# Side-chain swaps at a nanobody interface with a putative methyltransferase

The target was a putative methyltransferase from Sandaracinus amylolyticus, possibly a single domain of it: MAKPRARDPEETPPFERVQALVKRIPRGRVATYGQLSRMIDGRLTPVGVGWAIRAASDAIPWQRVVGAKGRISTEREHPGLQREMLESEGVRFDDEGRVDLERHGWEPSVR

The starting binder was a 113-residue nanobody: DVQLVESGGGLVQPGGSLRLSCAASESNFSLHTYAWYRQGPGEQRELVAVITSSGKKLYADSVKGRFTISRDNAKNMVYLLMSNLRPEDTAVYYCNRDADLPWGQGTQVTVSS

The two are predicted to dock like this:
Amino acid sequence: MAKPRARDPEETPPFERVQALVKRIPRGRVATYGQLSRMIDGRLTPVGVGWAIRAASDAIPWQRVVGAKGRISTEREHPGLQREMLESEGVRFDDEGRVDLERHGWEPSVR
Amino acid sequence: DVQLVESGGGLVQPGGSLRLSCAASESNFSLHTYAWYRQGPGEQRELVAVITSSGKKLYADSVKGRFTISRDNAKNMVYLLMSNLRPEDTAVYYCNRDADLPWGQGTQVTVSS
Repeated sequence: MAKPRARDPEETPPFERVQALVKRIPRGRVATYGQLSRMIDGRLTPVGVGWAIRAASDAIPWQRVVGAKGRISTEREHPGLQREMLESEGVRFDDEGRVDLERHGWEPSVR
Repeated sequence: DVQLVESGGGLVQPGGSLRLSCAASESNFSLHTYAWYRQGPGEQRELVAVITSSGKKLYADSVKGRFTISRDNAKNMVYLLMSNLRPEDTAVYYCNRDADLPWGQGTQVTVSS
């Protein structure tokens, strides 16, 4: 029985794994940083997931990743941009500015 | 087998500067994203700065404007220039290929008041 070695060339680096998952989130759906962390077996913390997303932000639908309980980030340079992008996708926000995860949460049901 | 070796740490007064180095011994260095992490006493390891293969640089808010990450693809080196150091920057600093490799020993930075 073969076991993977640490840093096996066949292993996808954690940043790339997160970025590939984010590309799979459908328009109008969101995933949390914690959800993505768990999907890569904890290879990155939720904070580390955020770094992976920012590293490829010009190439992936980064707006579809939100914090716990649907909390979105408040960027100093682009306040409200994430909300505007999600609203254009049909995503609804509550009075506290959070995404309704029961309605919009991404459930890759088989994976 | 040691893939990344950190150096350049030391004891420095607040307001001082240090340049950390990370020597990589792997092929295809220019194709990879590298990052500096740090771990203070009793704390979890946290990301400090990232430099992508295209040269895009990202920083934690706590160090933005004070730290500069850079790379030299000809020498397979990643650097972290730390300026205006504060006691809260005291930590062991590690480099890694986006958390993909075993962690090295790191290099200790101590900022004493």

Residues are numbered sequentially along each chain, without an antibody numbering scheme. The site joined a helical patch of the target, bearing Trp51, Arg54 and Ala55, to a region formed by its N-terminal segment (Arg7 to Glu16) and the loop around Arg43. Initially, the binder's CDR2 and nearby framework covered the patch, while CDR3 met the other region.

All structures and binding effects here were computed rather than measured, and may be mistaken. In each round, a script made swaps in the parent, the best design up to that point.

## The edge of CDR2 and the loops facing the N-terminal segment

Round 1 made Y59F in CDR2, where Tyr59 only grazed target Trp51 and Arg54. Predicted stability was essentially unchanged, and the parent was kept. Phe59 still brushed Trp51, and the missing hydroxyl apparently mattered little at this peripheral position.

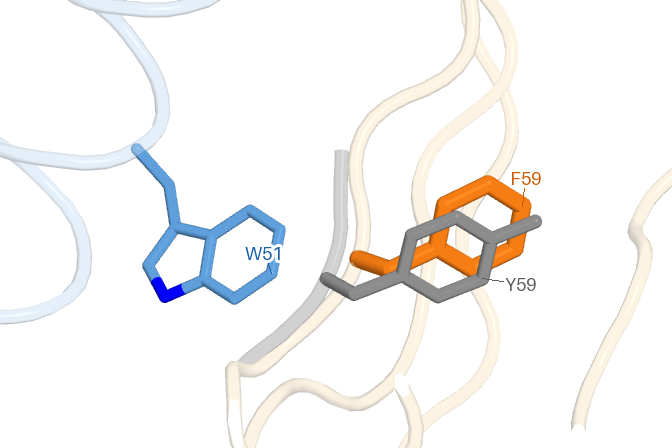
Y59F beside target Trp51, with the old side chain in gray, the new one in orange and the target in blue. Throughout, dashed lines are the polar contacts of just the one model drawn; the description keeps to bonds found in a majority of the models.

Round 2 combined H32P/D100Y. His32 in CDR1 had no lasting target contact. Asp100 in CDR3 formed a salt bridge with target Arg43, packed on Pro13 and Pro14 and hydrogen-bonded through its backbone to Arg7, but lay near the like-charged Glu11. The pair was predicted to stabilize the complex and became the parent. Tyr100 hydrogen-bonded to the target backbone at Asp8 and Pro9 and packed on Pro9, Glu11 and Pro14, while Pro32 made no steady contact. Relief of charge repulsion may have outweighed the lost salt bridge, although neither swap was tested alone.

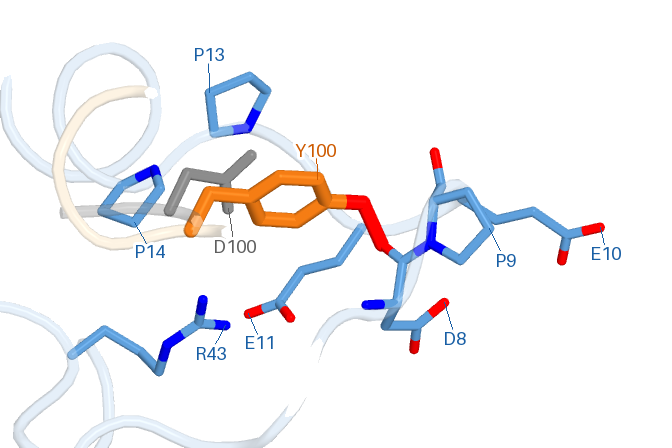
D100Y with target Asp8 to Glu11, Pro13, Pro14 and Arg43.

Round 3 introduced Y59A/D98G/A99D. Tyr59 skimmed target Trp51, Asp98 packed on Phe15 and hydrogen-bonded to its backbone, and Ala99 lightly touched Arg43 and Leu44. These swaps were predicted to stabilize the complex, and all were carried forward. Ala59 and Gly98 made only glancing contacts, but Asp99 packed on target Arg43 and formed backbone hydrogen bonds with it. Elsewhere, binder Thr33 gained hydrogen bonds to target Glu16, and binder Pro102 met target Pro4. Shifting the acid along CDR3 may have let the loops settle closer, though no single swap could be credited.

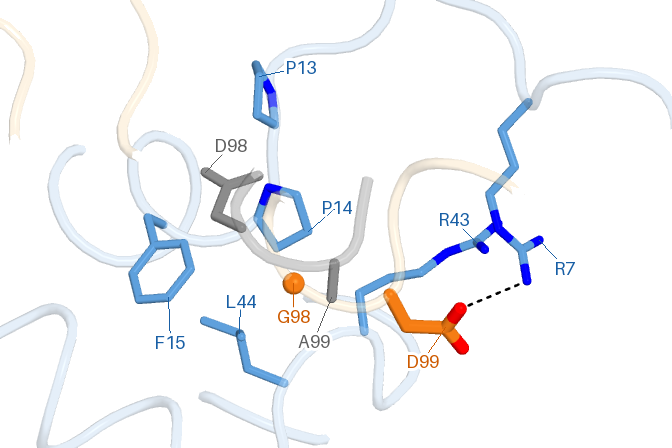
D98G and A99D among target Arg7, Pro13 to Phe15, Arg43 and Leu44.

Round 4 tested T33I in CDR1, where Thr33 packed on target Phe15 and hydrogen-bonded to Glu16 through both side chain and backbone. The swap was predicted to destabilize the complex greatly and was discarded. No reliable binding pose emerged. Isoleucine is larger and lacks a hydroxyl, so it probably added crowding while leaving the glutamate without a partner.

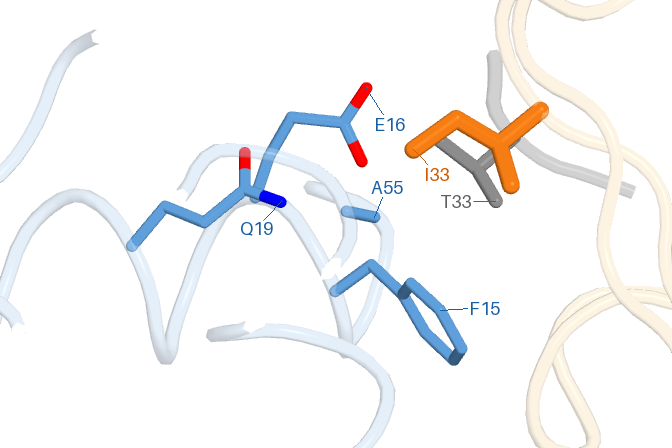
T33I near target Phe15, Glu16, Gln19 and Ala55.

## The Trp51 patch and CDR3

Round 5 made V50I/L58Y/Y100F. In CDR2, Val50 packed on target Phe15 and Trp51, and Leu58 on Trp51, Arg54 and Ala55. Tyr100 now lay against target Pro13 and Pro14 and hydrogen-bonded to the Glu11 backbone. A large destabilization was predicted, and the parent stood. The variant could not be placed with confidence. Extra bulk over Trp51 or loss of the hydroxyl at position 100 could have been responsible.

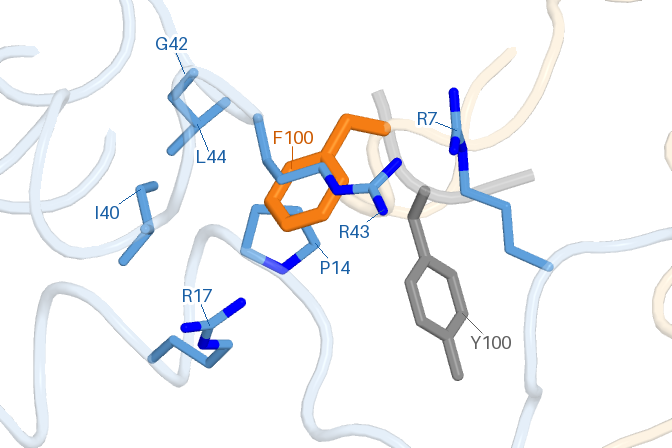
Y100F overlaid on the parent's pose, with target Arg7, Pro14, Arg17, Ile40 and Gly42 to Leu44.

Round 6 made L58F alone, replacing the leucine that rested on target Trp51, Arg54 and Ala55. This was predicted to destabilize the complex severely and was rejected. Again there was no dependable pose. Since both side chains are hydrophobic, shape was the likely problem, with a flat, rigid ring fitting poorly where the branched leucine had sat.

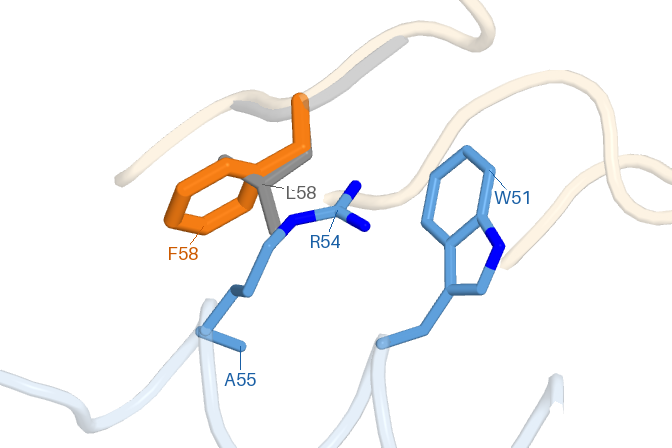
L58F overlaid on the parent's pose, with target Trp51, Arg54 and Ala55.

Round 7 made L101G in CDR3, where Leu101 had only slight contact with target Arg7. The swap was predicted to stabilize the complex greatly, giving a new parent. The Gly101 backbone hydrogen-bonded to Arg7, and neighbouring residues rearranged. Binder Asp99 exchanged its packing and backbone-to-backbone bond with target Arg43 for a salt bridge to it, and packed on Pro14. Binder Tyr100 released the target's Glu11 backbone and bonded to that of Arg43 instead. Glycine permits backbone angles that are unfavorable for other residues, which probably let the loop adopt this fit.

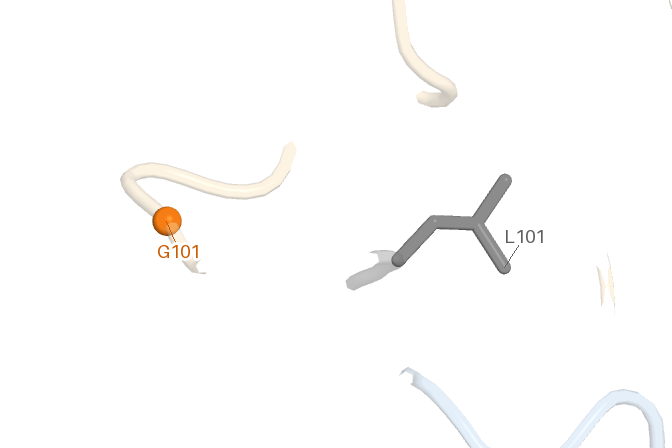
L101G, with the old binder overlaid on the new pose and no target residue near enough to draw.

Round 8 paired T52V/R97G. Thr52 in CDR2 just reached target Ala55, and Arg97 in CDR3 packed on Pro13. The complex was predicted to be much less stable, so neither swap was kept. Val52 still grazed Ala55, while Gly97 only skimmed target Pro14 and Phe15. Binder Val2 and Phe29 gained contacts with target Arg7, and Pro32 with Glu16. However, binder Thr33 lost its backbone bond to Glu16, and Asp99 lost its Pro14 packing and a salt bridge it had with Arg7. Removing the arginine may have shifted the loops, though T52V could have contributed.

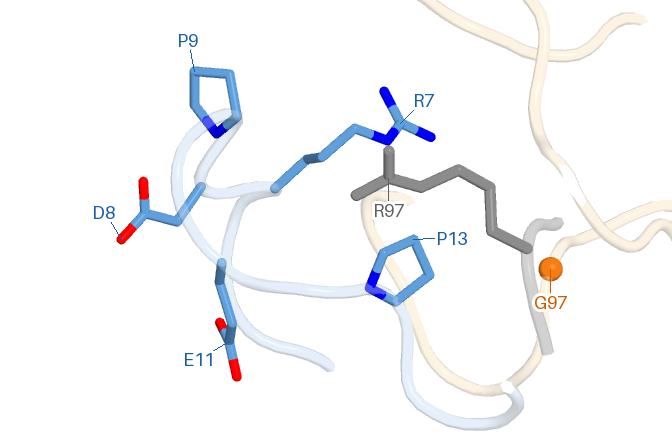
R97G with target Arg7, Asp8, Pro9, Glu11 and Pro13.

## Position 58 and the C-terminal side of CDR3

Round 9 made V50E/L58I/P102M. Val50 and Leu58 both packed on the target's Trp51 patch, and Pro102 lay against target Arg7. The set was predicted to destabilize the complex heavily and was dropped. No credible pose was found. Burying a carboxylate against target Phe15 and Trp51 was a plausible cause, but altered branching at position 58 and loss of the proline could not be excluded.

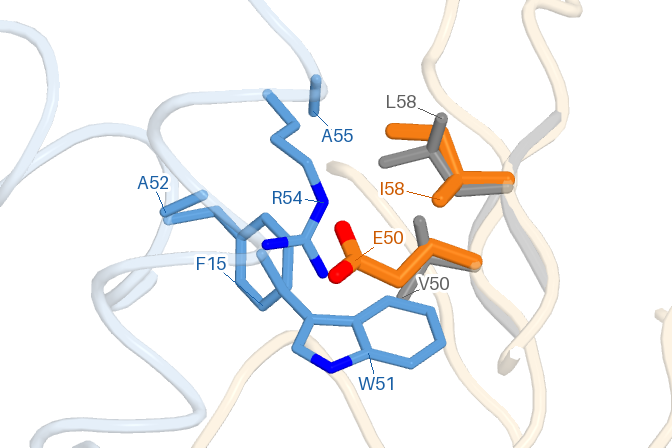
L58I and V50E overlaid on the parent's pose, with target Phe15, Trp51, Ala52, Arg54 and Ala55.

Round 10 combined L58W/G101D/P102I, replacing the leucine on target Trp51, Arg54 and Ala55, the glycine hydrogen-bonded to Arg7 and the proline packed on Arg7. The prediction was a large destabilization, and the parent remained. The binding pose was unresolved. Tryptophan may have fitted as poorly as phenylalanine, while the other swaps removed the residues most likely to shape this stretch of CDR3.

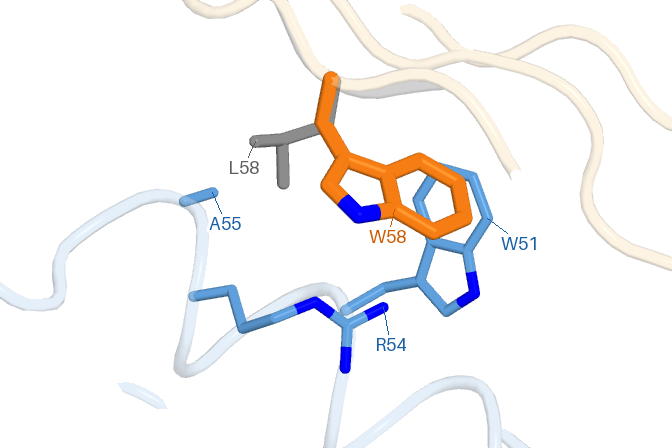
L58W overlaid on the parent's pose, with target Trp51, Arg54 and Ala55.

Round 11 tested L58K, again changing the leucine over target Trp51, Arg54 and Ala55. It was predicted to destabilize the complex sharply and was not retained. The model gave no trustworthy pose. Lysine lacks leucine's branched, nonpolar end, and its positive charge may have been repelled by target Arg54.

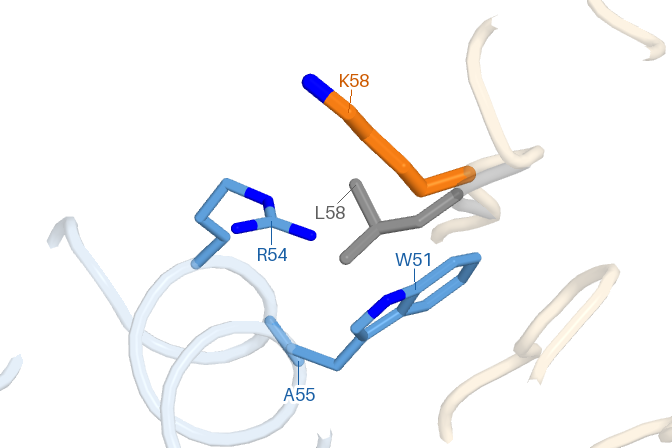
L58K overlaid on the parent's pose, with target Trp51, Arg54 and Ala55.

Round 12 made Y100F/G101L. Tyr100 packed on target Thr45 and shared a backbone hydrogen bond with Arg43, while Gly101 bonded to Arg7. The pair was predicted to destabilize the complex greatly and was set aside. Phe100 packed on target Arg7, Pro14 and Arg43 and bonded through its backbone to Arg7, but Leu101 held no steady contact. Binder Asp99 lost its salt bridges and Pro14 packing, returning to its earlier contacts with target Arg43. This resembled a reversal of round 7 and implicated the leucine, leaving the effect of Y100F uncertain.

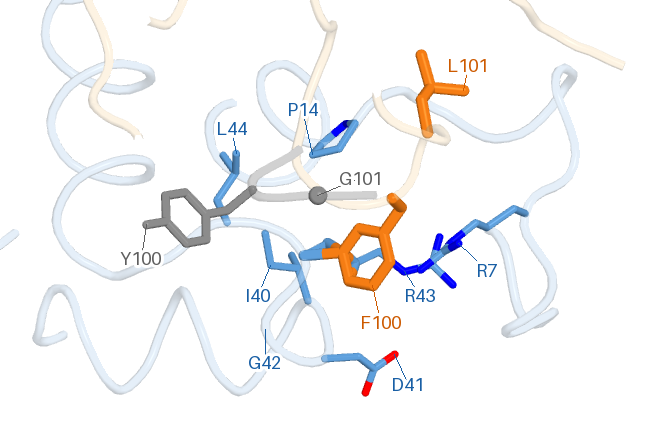
Y100F and G101L, with the old binder overlaid on the new pose, near target Arg7, Pro14 and Ile40 to Leu44.

Round 13 made L58M/P102Q, changing the leucine on the target's Trp51 patch and the proline on its Arg7. Predicted stability fell steeply, and the parent was kept. Met58 preserved the packing on target Trp51, Arg54 and Ala55. Gln102, however, made no lasting contact, and binder Asp99 and Gly101 lost their salt bridge and hydrogen bond, respectively, to target Arg7. The pattern suggested that the rigid proline had held CDR3 in place, without showing that methionine was harmless.

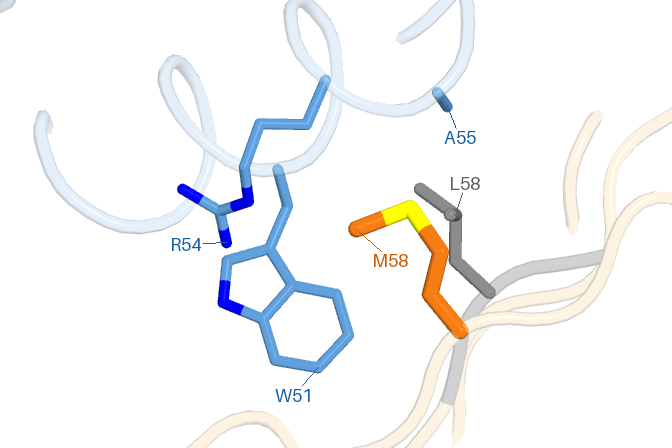
L58M against target Trp51, Arg54 and Ala55.

## CDR3 and CDR1 around the target's Pro13 to Glu16

Round 14 made G98F, at a glycine that lightly touched target Pro14, Phe15, Arg43 and Leu44. The swap was predicted to destabilize the complex severely and was rejected. No convincing pose remained. Although the surroundings were largely hydrophobic, they probably left too little room for a phenyl ring.

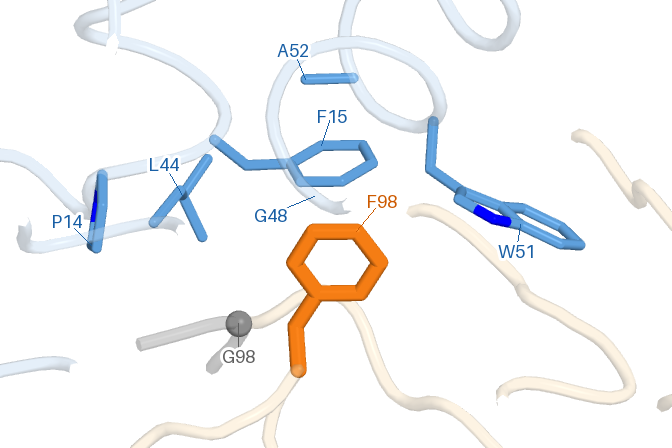
G98F among target Pro14, Phe15, Leu44, Gly48, Trp51 and Ala52.

Round 15 made L31K in CDR1, where Leu31 only brushed target Glu16. The complex was predicted to be about as stable as before, and the parent was retained. Lys31 formed no persistent contact, even with the glutamate, so the position probably faced mostly solvent.

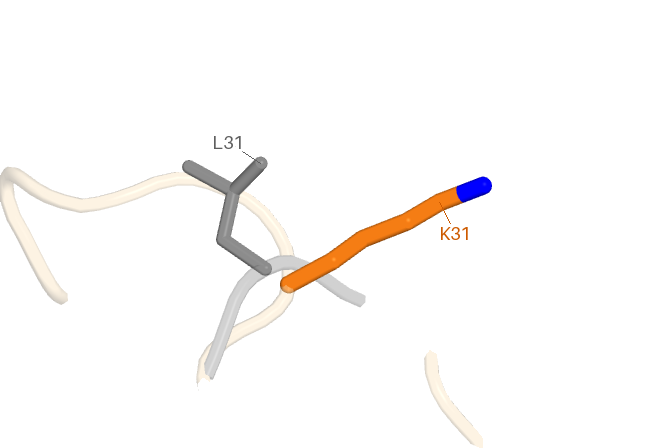
L31K, with no target residue close enough to be drawn.

Round 16 tested D99G. Asp99 packed on target Arg7 and Pro14 and formed salt bridges with Arg7 and Arg43. Its removal was predicted to destabilize the complex greatly, and the swap was discarded. The binder could no longer be placed reliably. The carboxylate had probably anchored CDR3 between the arginines, and a glycine between Gly98 and Tyr100 may also have made the loop too flexible.

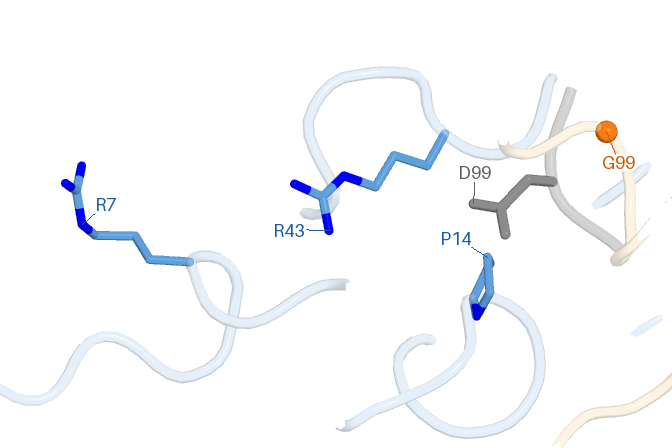
D99G with target Arg7, Pro14 and Arg43.

Round 17 made R97Y, replacing the arginine that packed on target Pro13. This was predicted to destabilize the complex and was not adopted. Tyr97 only grazed target Arg7, Pro14 and Phe15. Binder Phe29, Ala35 and Asp99 gained packing on target Pro13, Phe15 and Leu44, respectively, but Asp99 lost its salt bridges and Tyr100 left target Thr45. As with glycine here, the effect seemed partly indirect, suggesting that Arg97 helped position Asp99.

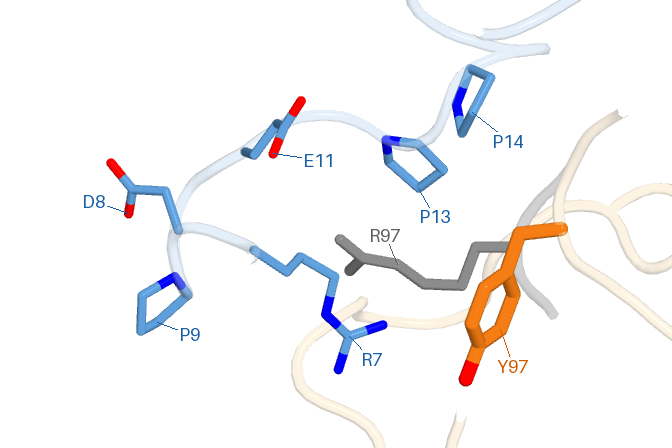
R97Y with target Arg7 to Pro9, Glu11, Pro13 and Pro14.

## What the target wants from a binder

The best design was the one from round 7, carrying H32P/Y59A/D98G/A99D/D100Y/L101G. It had a confidently modelled interface and was predicted to form a much more stable complex than the starting nanobody.

Its sequence was: DVQLVESGGGLVQPGGSLRLSCAASESNFSLPTYAWYRQGPGEQRELVAVITSSGKKLAADSVKGRFTISRDNAKNMVYLLMSNLRPEDTAVYYCNRGDYGPWGQGTQVTVSS

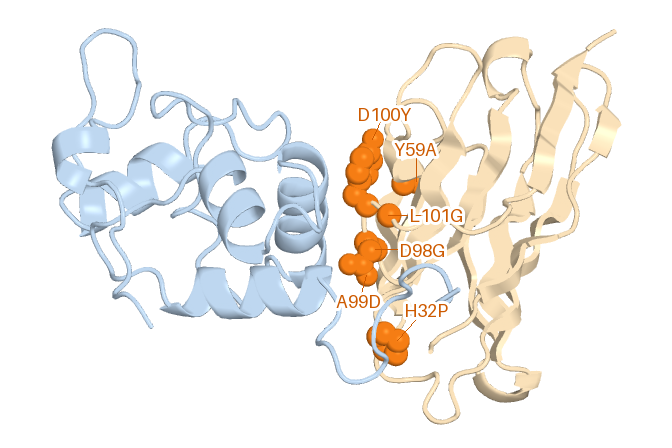
The whole final complex, with the target in pale blue, the binder in pale orange and side chains differing from the start as orange spheres.

Over target Trp51, the predictions favored compact nonpolar side chains, supplied by binder Leu47, Val50, Leu58 and Ala60, with Lys56 alongside bonding to the target's Arg54 backbone. Near target Phe15 and Glu16, they favored a small hydroxyl-bearing residue, binder Thr33.

In CDR3, the predictions favored an acid at position 99 between target Arg7 and Arg43, in a loop shaped to present it. That meant Arg97 on target Pro13, little bulk at 98 and glycine at 101. Tyr100 and Pro102 also belonged to the favored loop, although they were only ever changed together with other residues.

Binder positions 31 and 59 appeared tolerant of the swaps tried. The predictions argued against an aromatic ring or positive charge at 58, isoleucine at 33, a bulky residue at 98 or 101, and loss of either Arg97 or Asp99.